Student: The target is thioredoxin-like isoform X1 from Narcine bancroftii: MAMQQQLDTTPVQCLSSKEEIEAKLVEAGDKLVLIDFYATWCKPCEALKPVFKRCAEEYSNVIFCKVDIDEAQDIDEFKIQKLPTIVFFKKGKEVKKLIGFDIDKLKHGIQSFM

The starting design is a 65-residue minibinder: SIQEILDMTNQEFQDRMLNAAERIWDAIAEARGGPPNAEEKEFFDGVMELMYLLYELRNELKALQ

Where do they meet?

Tutor: The binder's helices 2 and 3 cover a nonpolar patch formed by the target's Pro44, Ala47, Pro50, Val51, Phe101 and Ile103. Charged target residues border it, including Lys43, Glu46, Arg54, Asp104 and Lys107. All structures and binding outcomes here are computer predictions, not measurements. Each step makes one replacement in the incumbent, the best design so far.

Student: What does K41N do in helix 3?

Tutor: Predicted affinity decreases. The binder's Lys41 only grazes the target's Thr40 and Glu46, and asparagine makes no lasting contact. Such light contacts explain little, though a positive charge near Glu46 may be useful.

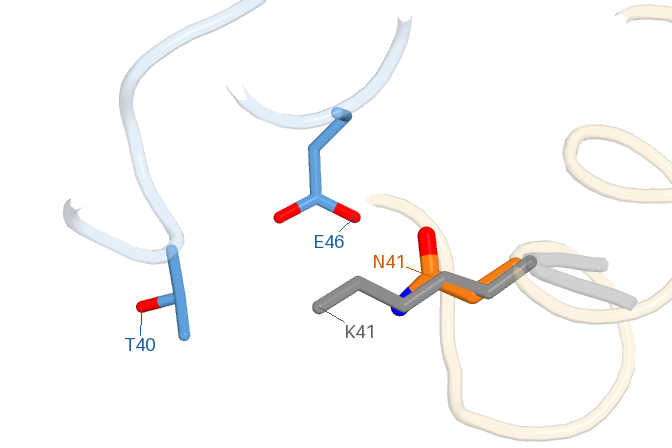
K41N near the target's Thr40 and Glu46, with the old side chain gray, the new one orange and target residues blue. Only one of the repeated predictions is pictured each time, with dashes for its possible hydrogen bonds; the discussion ignores those that don't recur across predictions.

Student: And N10D, in helix 2?

Tutor: Predicted affinity is about the same, so Asn10 stays. It hydrogen-bonds to the target's Asp104. Aspartate still rests against that residue, but loses the bond and brings like charges together, which suggests that this bond matters little.

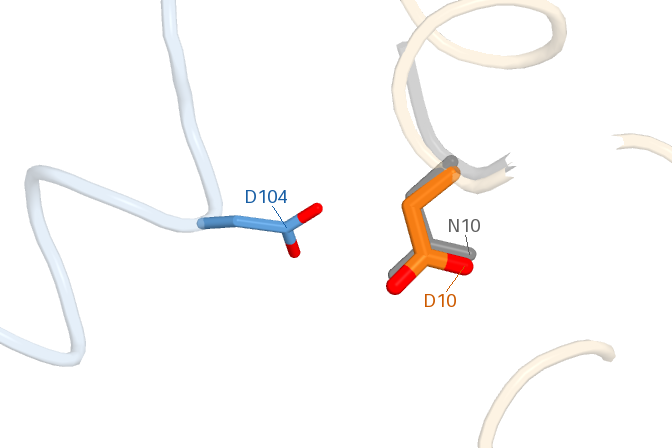
N10D beside the target's Asp104.

Student: What about Q14H, a turn further along?

Tutor: Predicted affinity is far lower. The binder's Gln14 lies against the target's Asp102 and Ile103, hydrogen-bonding to the Ile103 backbone and to Asp104. Histidine keeps the backbone bond and adds another to the target's Phe101 backbone, but loses Asp104. The flexible glutamine amide probably links Ile103 and Asp104 in a way the rigid ring cannot.

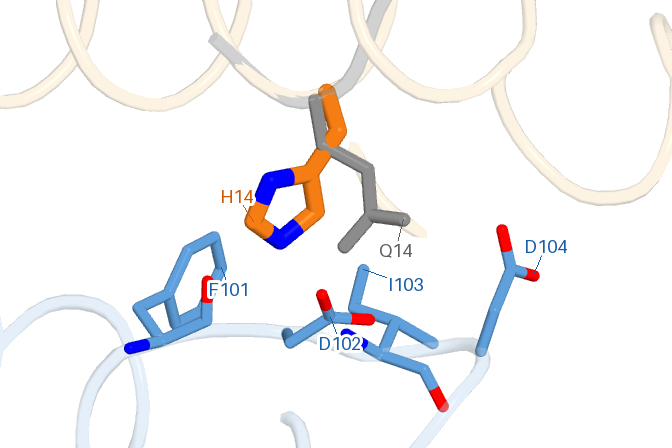
Q14H with the target's Phe101, Asp102, Ile103 and Asp104.

Student: How does W25N fare in helix 2?

Tutor: It lowers predicted affinity. The broad ring of the binder's Trp25 leans on the target's Lys43 and Glu46, which asparagine scarcely reaches. The binder's Glu22 also loses contact with Lys43. Charged side chains have nonpolar stems, and covering them seems to count here.

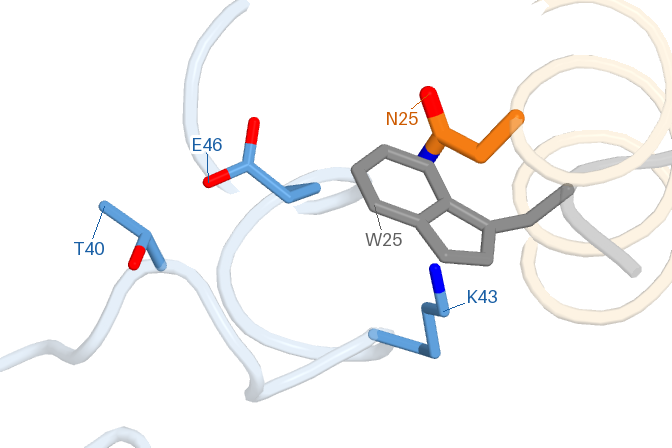
W25N near the target's Thr40, Lys43 and Glu46.

Student: What happens with L18F, on the same helix?

Tutor: Predicted affinity decreases. The binder's Leu18 fits against the target's Pro44 and Phe101, whereas phenylalanine touches Pro44 and Ala47. A new salt bridge from the binder's Glu22 to the target's Lys43 does not make up the difference. Both side chains are hydrophobic, so shape is the likely issue.

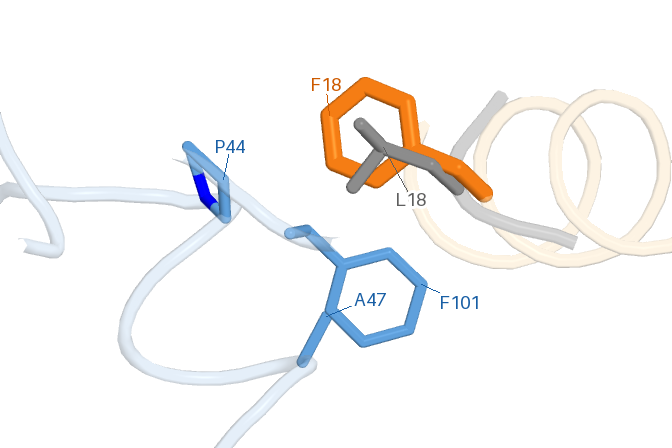
L18F among the target's Pro44, Ala47 and Phe101.

Student: And Y52D, in helix 3?

Tutor: Predicted affinity hardly moves, and the starting design remains the incumbent. The binder's Tyr52 contacts the target's Val51, Arg54 and Ile103 and hydrogen-bonds to Lys107. Aspartate keeps Val51, loses Ile103 and forms salt bridges with Arg54 and Lys107, while nearby binder residues gain some packing. These gains may offset the loss of the ring.

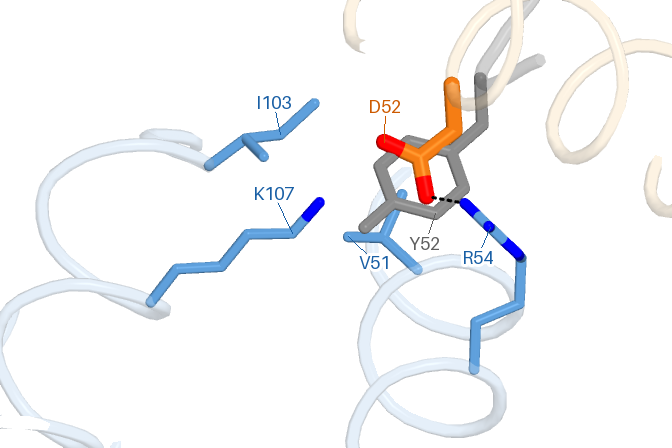
Y52D with the target's Val51, Arg54, Ile103 and Lys107.

Student: What comes of E49Y, a turn earlier?

Tutor: Predicted affinity is essentially unchanged. The binder's Glu49 rests on the target's Pro50, while tyrosine rests on Arg54 instead. It looks like an even trade, and it is not kept.

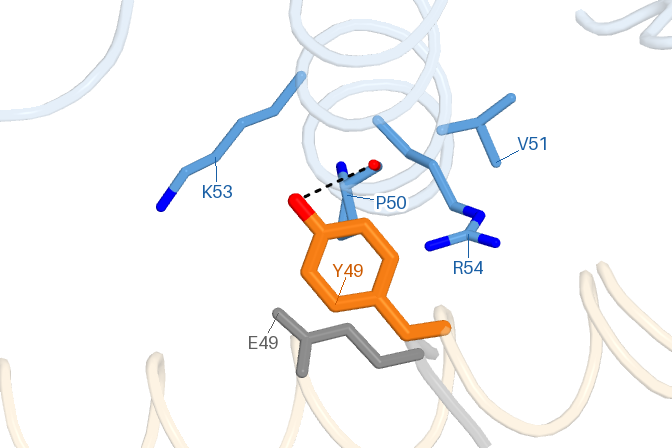
E49Y near the target's Pro50, Val51, Lys53 and Arg54.

Student: How about D26P, in helix 2?

Tutor: This step gives lower predicted affinity. The salt bridge from the binder's Asp26 to the target's Lys43 disappears, and proline finds no stable partner. Contacts shift elsewhere too: some appear, but the binder's Glu22, Trp25 and Phe44 all lose packing. Proline lacks the backbone hydrogen that a helix uses for bonding, so distortion may add to the cost.

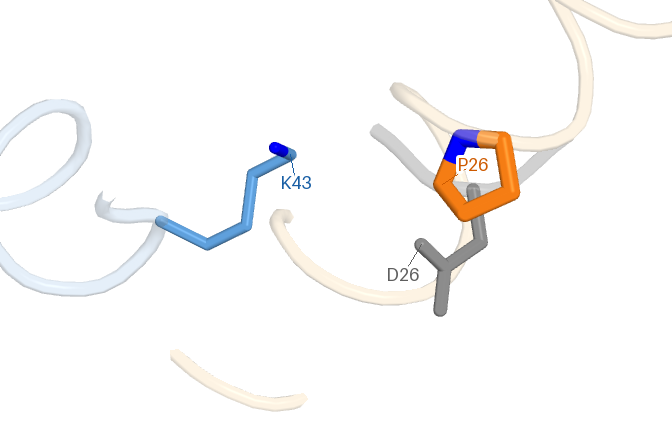
D26P beside the target's Lys43.

Student: What does E56D do in helix 3?

Tutor: It leaves predicted affinity about level, so Glu56 stays. The shorter aspartate preserves the salt bridge with the target's Lys107 and no longer sits close to the target's like-charged Glu58, with no evident benefit.

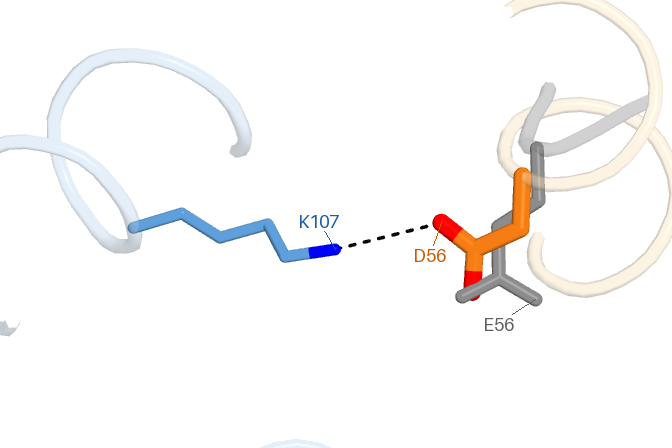
E56D beside the target's Lys107.

Student: And E22I, in helix 2?

Tutor: Predicted affinity increases, making this design the incumbent. Both the binder's Glu22 and its replacement lie against the target's Lys43. The glutamate has no steady salt bridge there in the starting design, so a hydrophobic group may be a better partner for the lysine's stem. Elsewhere, the binder's Tyr52 gains a hydrogen bond to the target's Glu58, and the binder's Tyr55 settles against Asp104. Those shifts could also contribute.

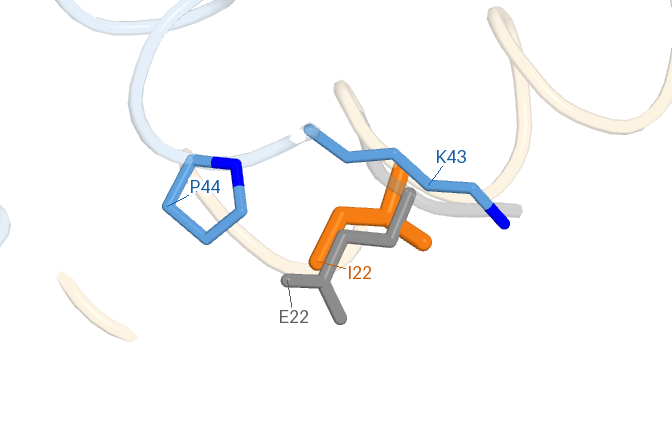
E22I with the target's Lys43 and Pro44.

Student: With Ile22 in place, what does F44H do in helix 3?

Tutor: Predicted affinity is lower than the incumbent's. The binder's Phe44 covers the target's Glu46 and Ala47, but the smaller, more polar histidine keeps only Glu46. The binder's Asp45 also ends up near that acid, and the new Tyr52 and Tyr55 contacts vanish. A nonpolar ring appears better suited to Ala47.

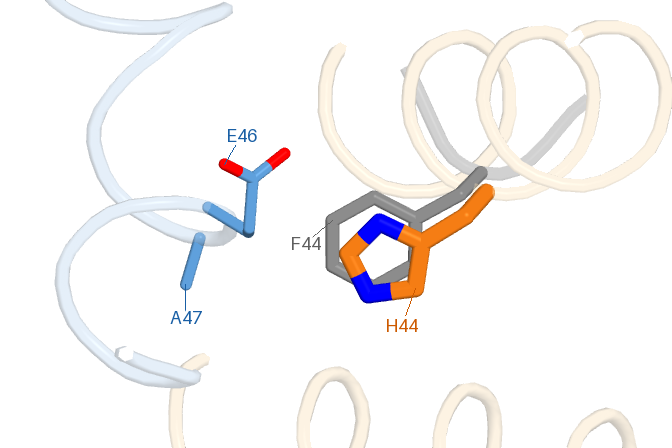
F44H with the target's Glu46 and Ala47.

Student: What about Y52L, on the same helix?

Tutor: Predicted affinity is higher, and E22I+Y52L becomes the incumbent. The binder's Leu52 retains contact with the target's Val51, Arg54 and Ile103 while giving up tyrosine's hydrogen bonds to Glu58 and Lys107. The binder's Glu56 is no longer close to Glu58, and its Asn10 loses some packing against Asp104. Since aspartate only matches tyrosine here, a compact nonpolar fit seems more valuable than polar bonds.

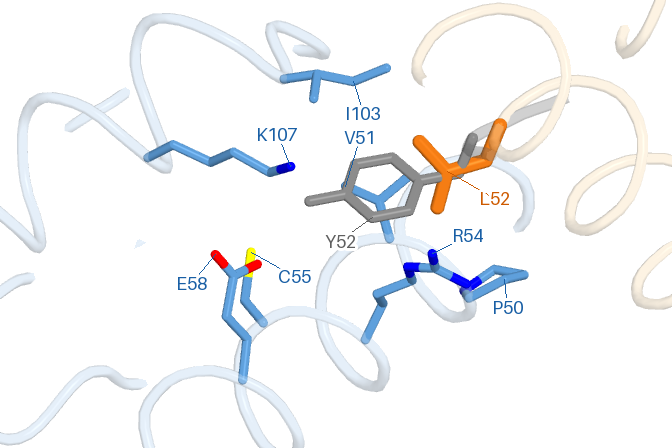
Y52L among target residues including Val51, Arg54, Glu58, Ile103 and Lys107.

Student: How does L50A fare, also in helix 3?

Tutor: There is no real change in predicted affinity, and the incumbent stands. Neither leucine nor alanine at this binder position keeps contact with the target, which fits that result.

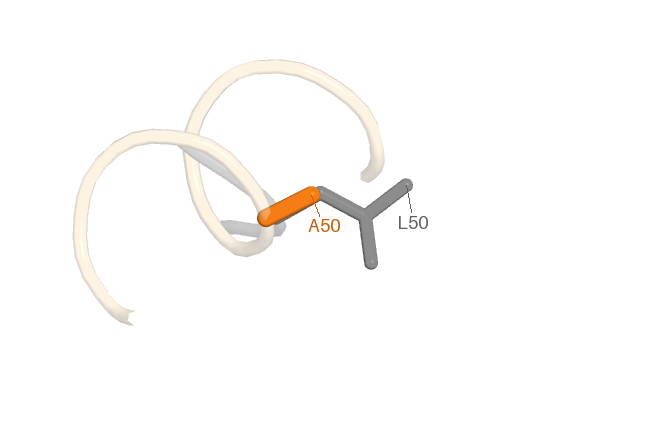
L50A, with no target residue close enough to be drawn.

Student: And E30K, in helix 2?

Tutor: Predicted affinity holds steady, so Glu30 stays. Neither side chain engages the target, and the reversed charge is probably too distant to matter.

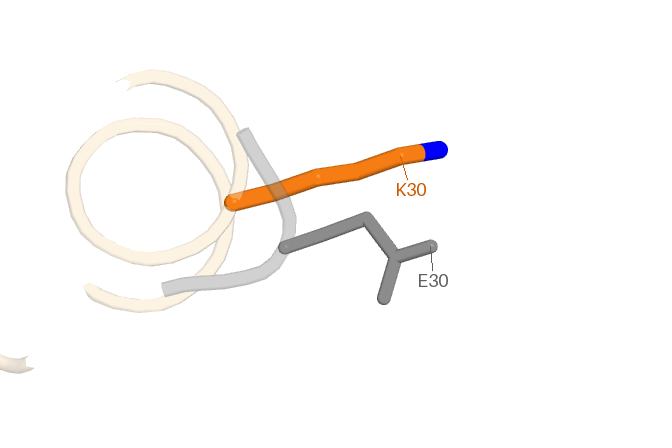
E30K, with no target residue near enough to show.

Student: What does E56D do in the present incumbent?

Tutor: Again, predicted affinity is about the same. The binder's Glu56 now forms salt bridges with the target's Arg54 and Lys107, and aspartate keeps only the one with Arg54. Glutamate stays, though either acid seems adequate beside these basic residues.

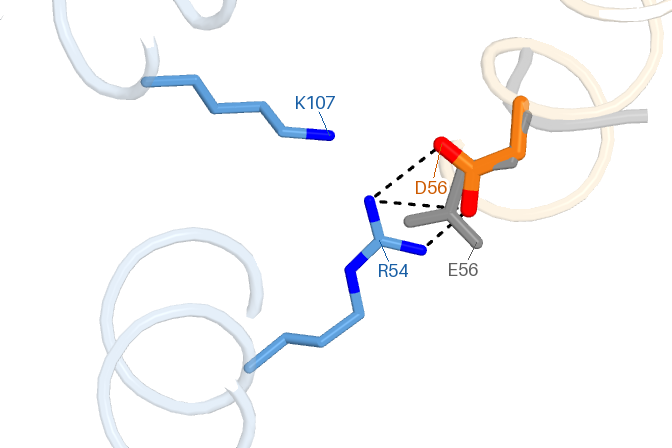
E56D with the target's Arg54 and Lys107.

Student: What happens with K41E, in helix 3?

Tutor: Predicted affinity decreases. The binder's Glu41 gains a salt bridge with the target's Lys49, yet the binder's Trp25 loses its contact with Lys43. Like K41N, this replacement removes a positive charge near the target's Glu46, which is a possible common cause.

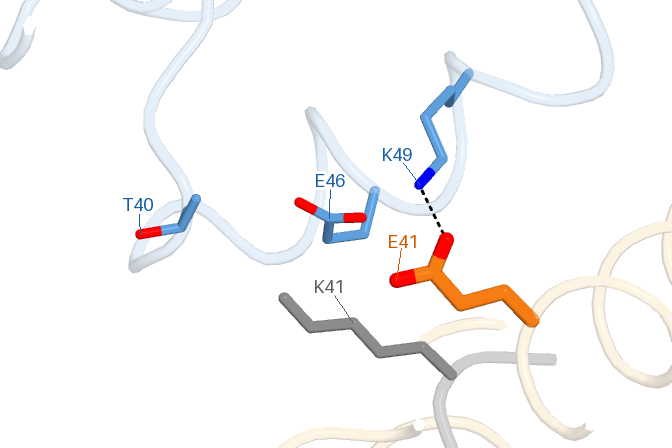
K41E near the target's Thr40, Glu46 and Lys49.

Student: And L53I, further along that helix?

Tutor: Predicted affinity stays much as it is, and Leu53 is retained. Both isomers merely brush the target's Arg54, so the interface changes little.

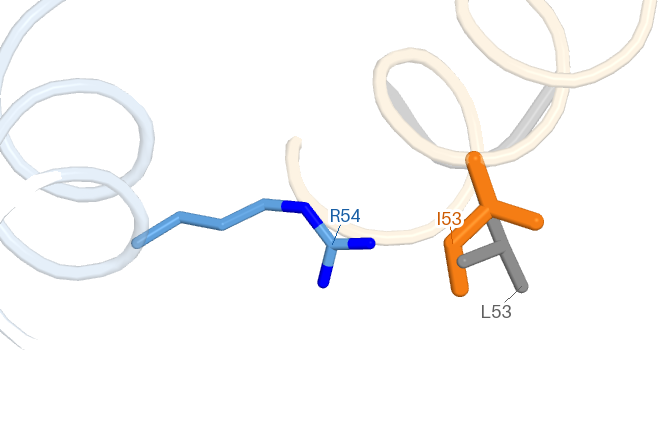
L53I beside the target's Arg54.

Student: Which design comes out best overall?

Tutor: E22I+Y52L, with far higher predicted affinity than the start and a confidently modelled interface. Its sequence is: SIQEILDMTNQEFQDRMLNAAIRIWDAIAEARGGPPNAEEKEFFDGVMELMLLLYELRNELKALQ

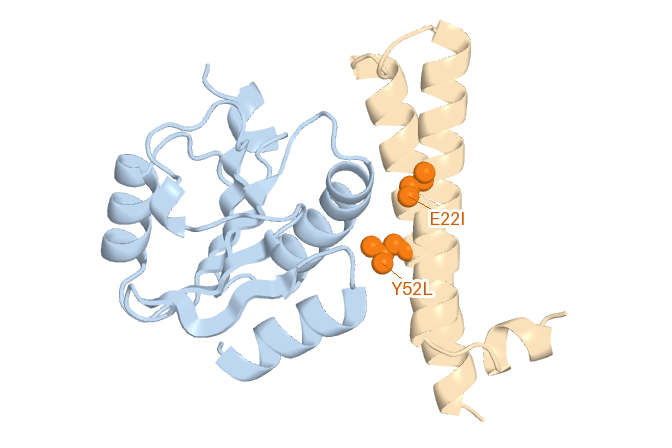
The final complex, with the target pale blue, the binder pale orange and the side chains changed by E22I+Y52L as orange spheres.

Student: So what does this target want from a binder?

Tutor: The predictions favor well-fitted nonpolar side chains, even beside charged target residues. On the binder, that means isoleucine at position 22 against the target's Lys43, and leucine at 52 against Val51, Arg54 and Ile103. They also favor keeping the binder's Leu18 for the target's Pro44 and Phe101, the large ring of Trp25 for Lys43 and Glu46, and Phe44 for Glu46 and Ala47. The binder's Met17, Asp45, Met48 and Tyr55 make contacts too, but no step tests them.

Among the binder's polar residues, the predictions most strongly favor Gln14, whose amide joins the target's Ile103 backbone and Asp104. They also support keeping Lys41, and Asp26 opposite the target's Lys43, although proline is the only alternative tried at 26. Either acid serves at 56, and positions 10, 30, 49, 50 and 53 tolerate the replacements tried.

They disfavor histidine at 14, a bulkier ring at 18, smaller polar groups at 25 and 44, proline at 26 within helix 2, and losing the lysine at 41. An added salt bridge does not by itself promise higher predicted affinity at this site, where fit appears to count for more.